Interviewer: The target is a DUF956 family protein from Lentilactobacillus: MNKLLKFQTHNPLNQFVEKQVNANLFVNQLTAMAGSLTLGNTGVEFERQFKNGFIQIPYSEIKSVEVQIIFKKFYRGIFIETNEGQRFNFVTSKTKDLVHVFNRKLPSGKVKRYVHKKKARQ

The starting nanobody, numbered sequentially, is: QVQLVESGGGLVQAGGSLRLSCVVSGSFFGAVAMGWYRQAPGKQRELVAAITTDGTTDYVDSVKGRFTISKDNAKKTVYLQMNSLKPEDTADYFCNLKFGSRVIFLVWGQGTQVTVSS

Designer: Every structure and binding outcome here is a computed prediction, not a measurement.

Interviewer: What does Asp58Glu, in the binder's CDR2, do?

Designer: Predicted affinity holds about level, so the starting design remains the parent. Both side chains rest against target Leu4, and glutamate adds a hydrogen bond to target Asn2 without evident benefit.

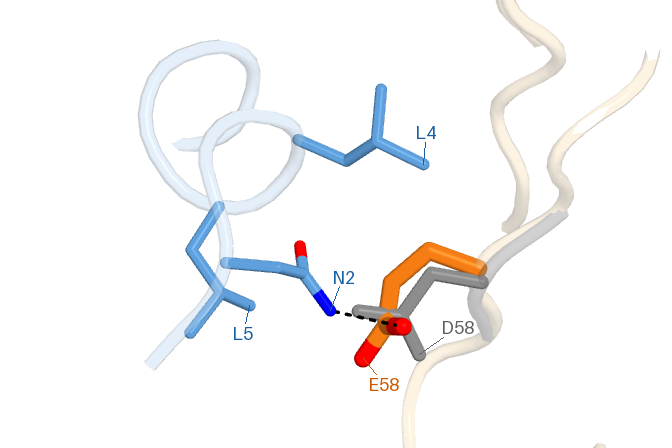
Asp58Glu near target Asn2, Leu4 and Leu5 (blue), with the old side chain gray, the new one orange and the old binder superimposed on the new pose. Each close-up shows one of several predicted models, with close polar atoms joined by dashes; only those that persist from model to model count as bonds in the text.

Interviewer: And Arg102Pro/Leu106Ile, in CDR3?

Designer: The pair is predicted to bind worse. In the parent, Arg102 forms a salt bridge with target Glu61, and Leu106 pairs its backbone with target Phe54. The variant cannot be placed reliably, and this trial cannot apportion blame.

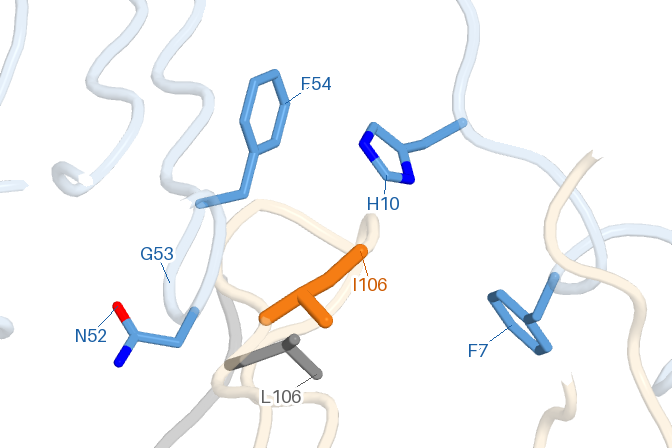
Leu106Ile near target Phe7, His10 and Phe54.

Interviewer: What about Arg102Asp?

Designer: It underperforms in silico. Its pose is uncertain, but reversing the charge would plausibly turn attraction to target Glu61 into repulsion.

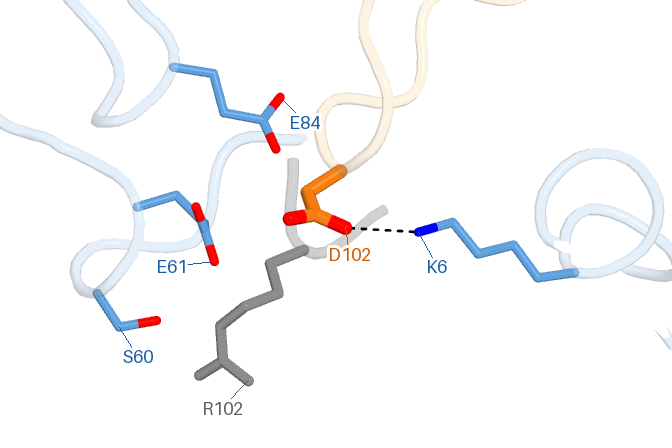
Arg102Asp with target Lys6, Glu61 and Glu84.

Interviewer: How does Leu106Pro fare?

Designer: Predicted affinity falls, and no dependable pose emerges. Leucine contacts target Phe54 and shares a backbone hydrogen bond with it. Proline lacks an amide hydrogen and restricts the backbone, so it probably disrupts that strand pairing.

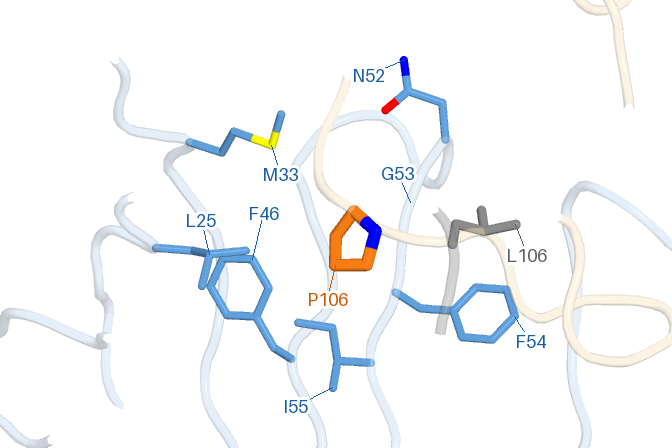
Leu106Pro, overlaid on the earlier pose, near target Gly53, Phe54 and Ile55.

Interviewer: And Arg102Phe?

Designer: It comes out behind in the prediction, with its placement unresolved. Like proline and aspartate, phenylalanine cannot form a salt bridge with target Glu61, suggesting that positive charge matters here.

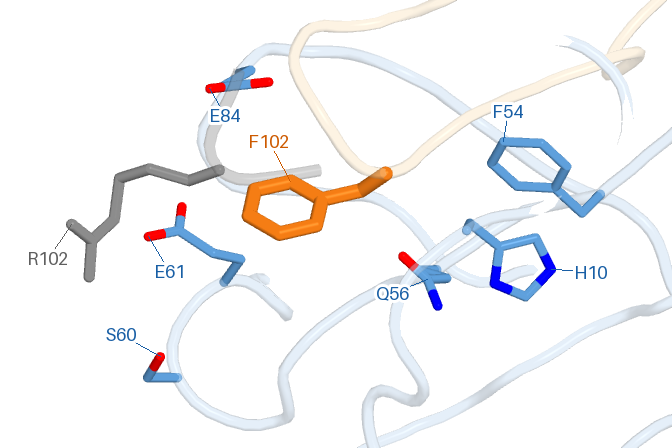
Arg102Phe, overlaid on the earlier pose, with target Gln56, Glu61 and Glu84.

Interviewer: What happens with Thr56Ser, in CDR2?

Designer: Predicted binding is essentially unchanged, and the parent stays. Losing the methyl group leaves only a glancing contact with target Lys3, so that packing seems dispensable.

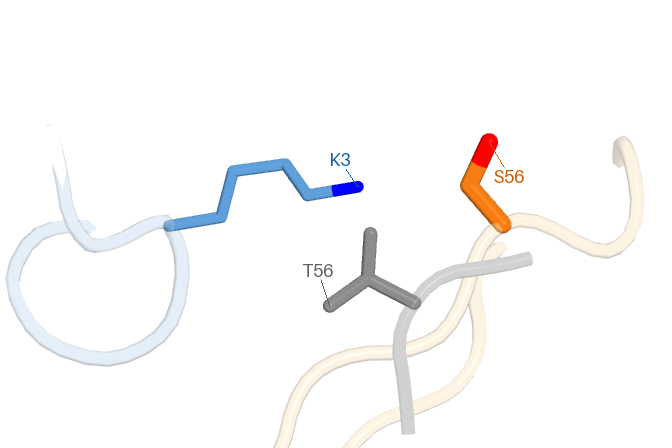
Thr56Ser beside target Lys3.

Interviewer: What about Lys98Arg/Ser101Glu, in CDR3?

Designer: This pair outperforms in silico and becomes the parent. Where Lys98 only grazes target Lys6, arginine hydrogen-bonds to its backbone and leans on target Phe7. Ser101 hydrogen-bonds to target Glu84, and Glu101 keeps a link through its backbone. Arginine's reach and hydrogen-bond donors may help, but this trial doesn't separate the mutations.

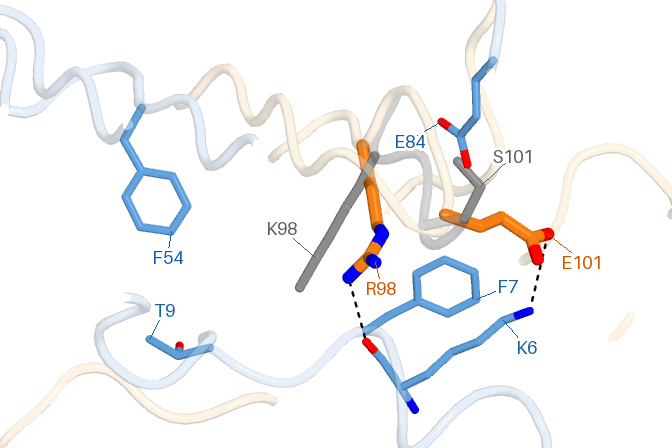
Lys98Arg/Ser101Glu with target Lys6, Phe7 and Glu84.

Interviewer: Back in CDR2, how does Asp58Val do?

Designer: Predicted affinity rises sharply, and the mutation is kept. Aspartate contacts target Leu4, whereas valine nestles against Lys3, Leu4 and Phe7 on that helix. Since glutamate makes little difference, this largely greasy patch probably prefers a nonpolar partner to an acid. Elsewhere, binder Gln44 meets target His10, while contacts with target Gln8 and a salt bridge from binder Arg102 to target Glu84 disappear.

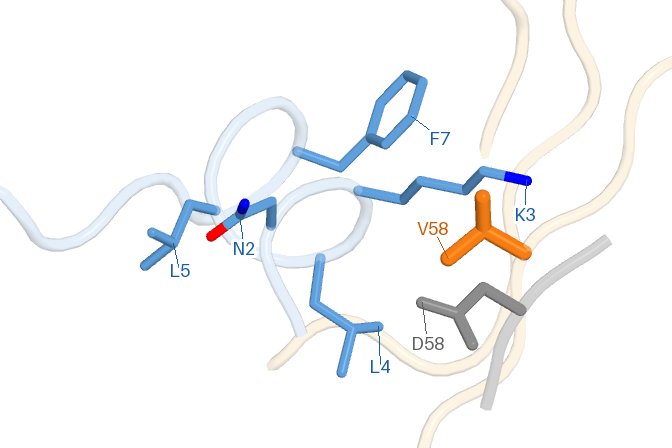
Asp58Val with target Lys3, Leu4 and Phe7.

Interviewer: And Phe29Trp, in CDR1?

Designer: It is expected to reduce affinity. Phenylalanine just brushes target Gln29, and tryptophan finds no stable partner. Contacts elsewhere are both gained and lost, leaving the cause unclear.

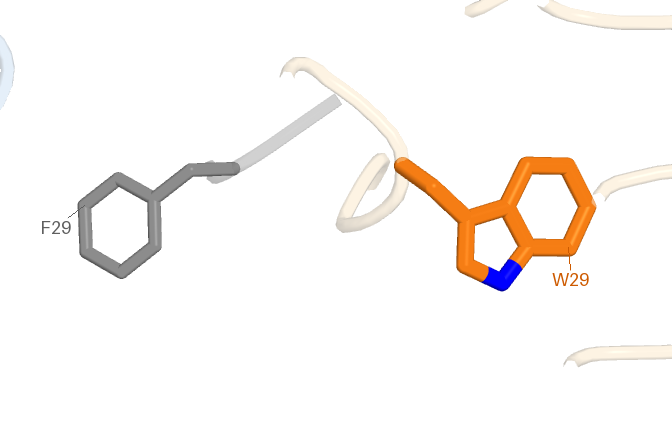
Phe29Trp, with the old binder superimposed on the new pose and no target residue close enough to draw.

Interviewer: What does Ile104Met do in CDR3?

Designer: It comes out ahead in the prediction and joins the parent. Methionine keeps the packing and backbone pairing with target Gln56 while trading target Phe54 for Thr9, perhaps because a flexible, unbranched chain fits more easily. Binder Arg102 also regains its salt bridge with target Glu84, which binder Val103 now contacts too.

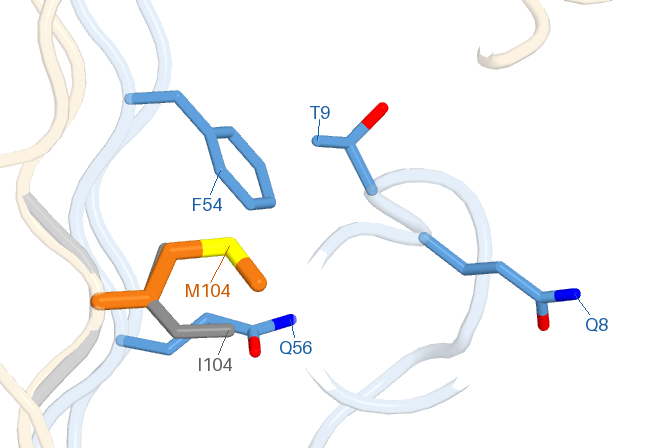
Ile104Met with target Thr9, Phe54 and Gln56.

Interviewer: And Phe99Ile, in the same loop?

Designer: It is predicted to bind far worse. The ring lies against target Gln29, whereas isoleucine merely skims target Gln86. Binder Val2 also loses its packing and backbone bond with target Gln29, and binder Gln1 leaves target Thr31. The ring may therefore help seat the binder's N-terminus against that target loop.

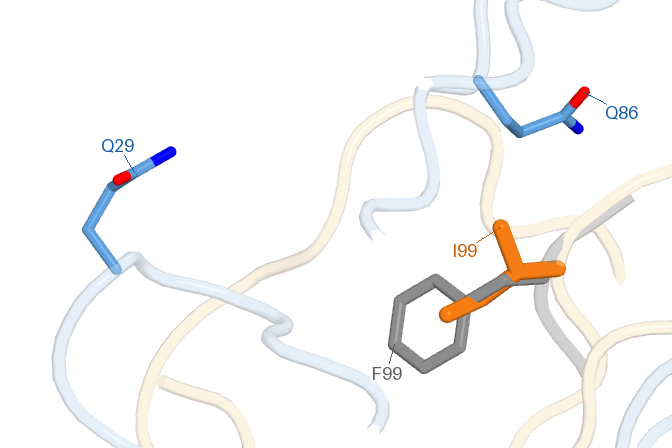
Phe99Ile with target Gln29 and Gln86.

Interviewer: What about the reversion Arg98Lys?

Designer: Predicted affinity falls steeply. Lysine touches target Phe7 but lacks arginine's hydrogen bond to the backbone of target Lys6, and some packing with target Thr9, Gln29 and Leu30 goes too. Both residues are positive, and binder Glu101 is unchanged, so arginine's guanidinium group appears important in this parent.

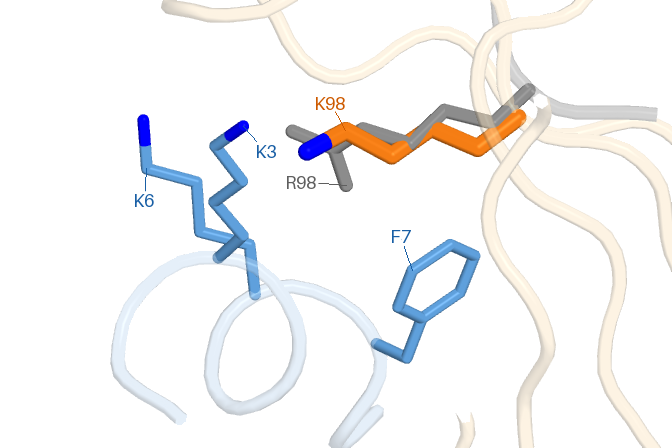
Arg98Lys with target Lys3, Lys6 and Phe7.

Interviewer: How does Gly100Ala, in CDR3, compare?

Designer: It underperforms the parent in silico. Either residue makes only faint contact with target Glu84 and Gln86, but binder Glu101 loses a salt bridge to target Lys6, and binder Val2 and Val58 lose some packing. Glycine may permit a loop shape that alanine strains.

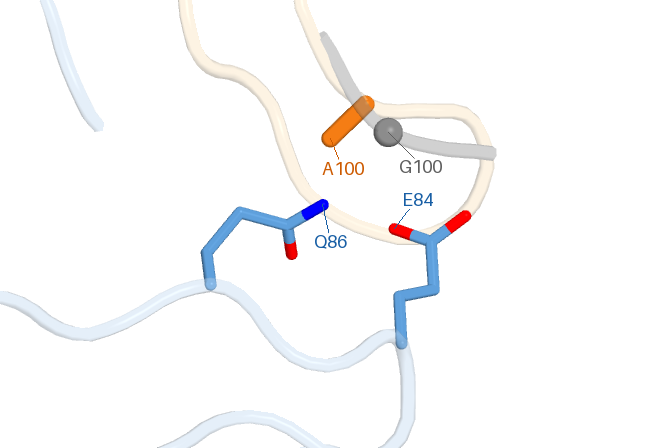
Gly100Ala near target Glu84 and Gln86.

Interviewer: And Thr52Phe, in CDR2?

Designer: It comes out far behind in the prediction. The ring presses against target Phe7, which threonine hardly reaches, but binder Val58 loses target Leu4 and Phe7. Despite some new contacts elsewhere, the extra bulk seems to displace a better fit.

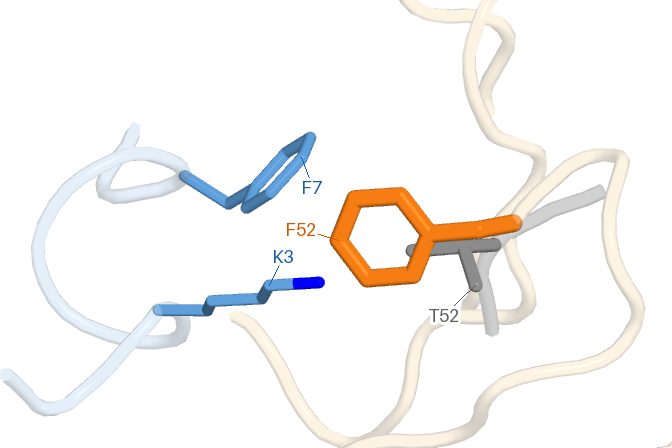
Thr52Phe with target Lys3 and Phe7.

Interviewer: What about Tyr59Lys, also in CDR2?

Designer: It roughly ties in the prediction and isn't carried forward. Both residues scarcely meet target Leu4, which may explain the tolerance.

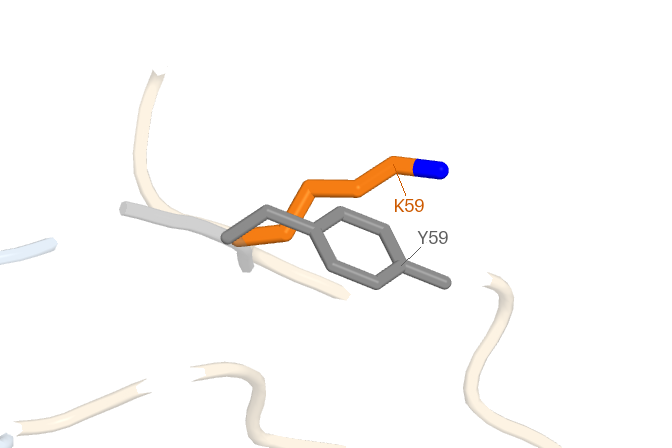
Tyr59Lys, with no target residue close enough to draw.

Interviewer: How does Phe99Leu/Val107Ala fare in CDR3?

Designer: It is expected to reduce affinity greatly. Binder position 99 swaps packing against target Gln29 for a backbone hydrogen bond to target Gln86. Alanine gives up valine's contact with target Leu30 and only grazes target Asn52. The binder's N-terminus loses contacts too, echoing Phe99Ile, though either mutation could contribute.

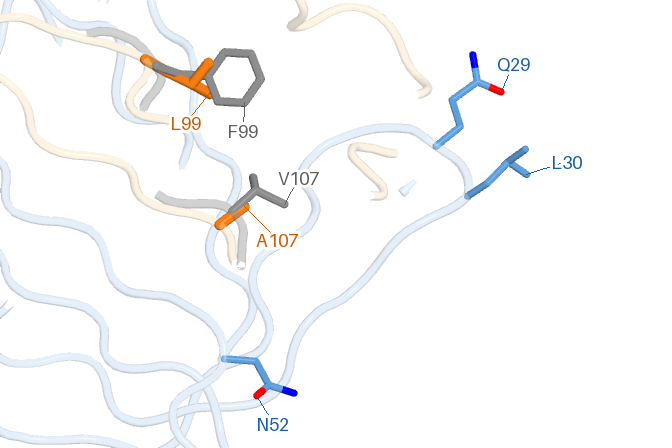
Phe99Leu/Val107Ala with target Gln29, Leu30 and Asn52.

Interviewer: And Ala33Gly/Arg98Lys, spanning CDR1 and CDR3?

Designer: That variant is predicted to bind much worse. Glycine lacks the methyl group that meets target Phe7. Lysine rests against target Lys6 and Phe7 without arginine's hydrogen bond. Arg98Lys alone already causes a large predicted loss, so glycine's share is unknown.

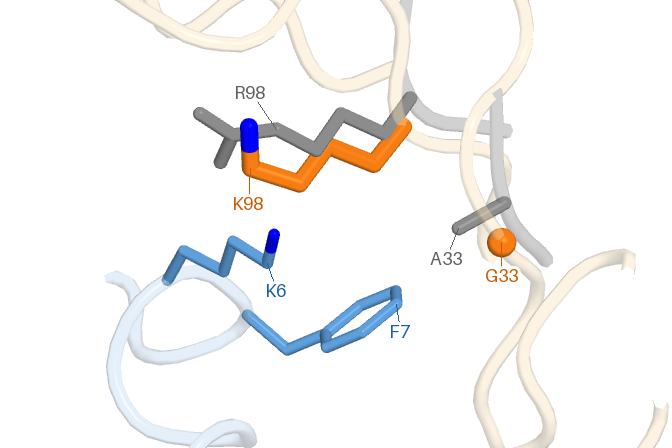
Ala33Gly/Arg98Lys with target Lys6 and Phe7.

Interviewer: Which design leads overall?

Designer: The one carrying Asp58Val/Lys98Arg/Ser101Glu/Ile104Met, which has a confidently modelled interface and is predicted to bind far better than the start: QVQLVESGGGLVQAGGSLRLSCVVSGSFFGAVAMGWYRQAPGKQRELVAAITTDGTTVYVDSVKGRFTISKDNAKKTVYLQMNSLKPEDTADYFCNLRFGERVMFLVWGQGTQVTVSS

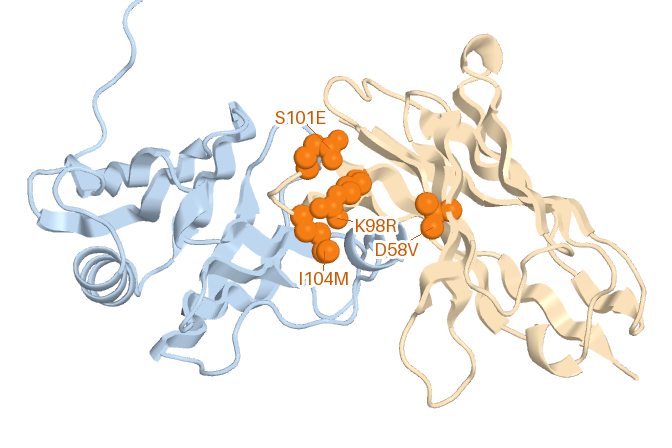
The final complex, with the target pale blue, the binder pale orange and side chains that differ from the start as orange spheres.

Interviewer: So what does this target want from a binder?

Designer: The predictions favor a CDR3 that pairs with the target's strand at Phe54 and Gln56, through binder Leu106 and a flexible Met104. Between and beside them, binder Phe105 and Val103 supply hydrophobic packing, though neither is varied here.

They also favor arginine at binder 102, facing target Glu61 and Glu84, and at 98, reaching the backbone of target Lys6. Binder Phe99 suits the target's Gln29 loop, with glycine preferred at 100. Binder Glu101 forms a salt bridge with target Lys6, but its own benefit is untested. Against the target helix bearing Leu4 and Phe7, a compact nonpolar valine does best of the residues tried at binder 58.

In the binder, the predictions discourage proline at 106, loss of positive charge at 102, lysine at 98, an aliphatic replacement at 99, and extra bulk at 29, 52 or 100. Positions 56 and 59 tolerate the mutations tried.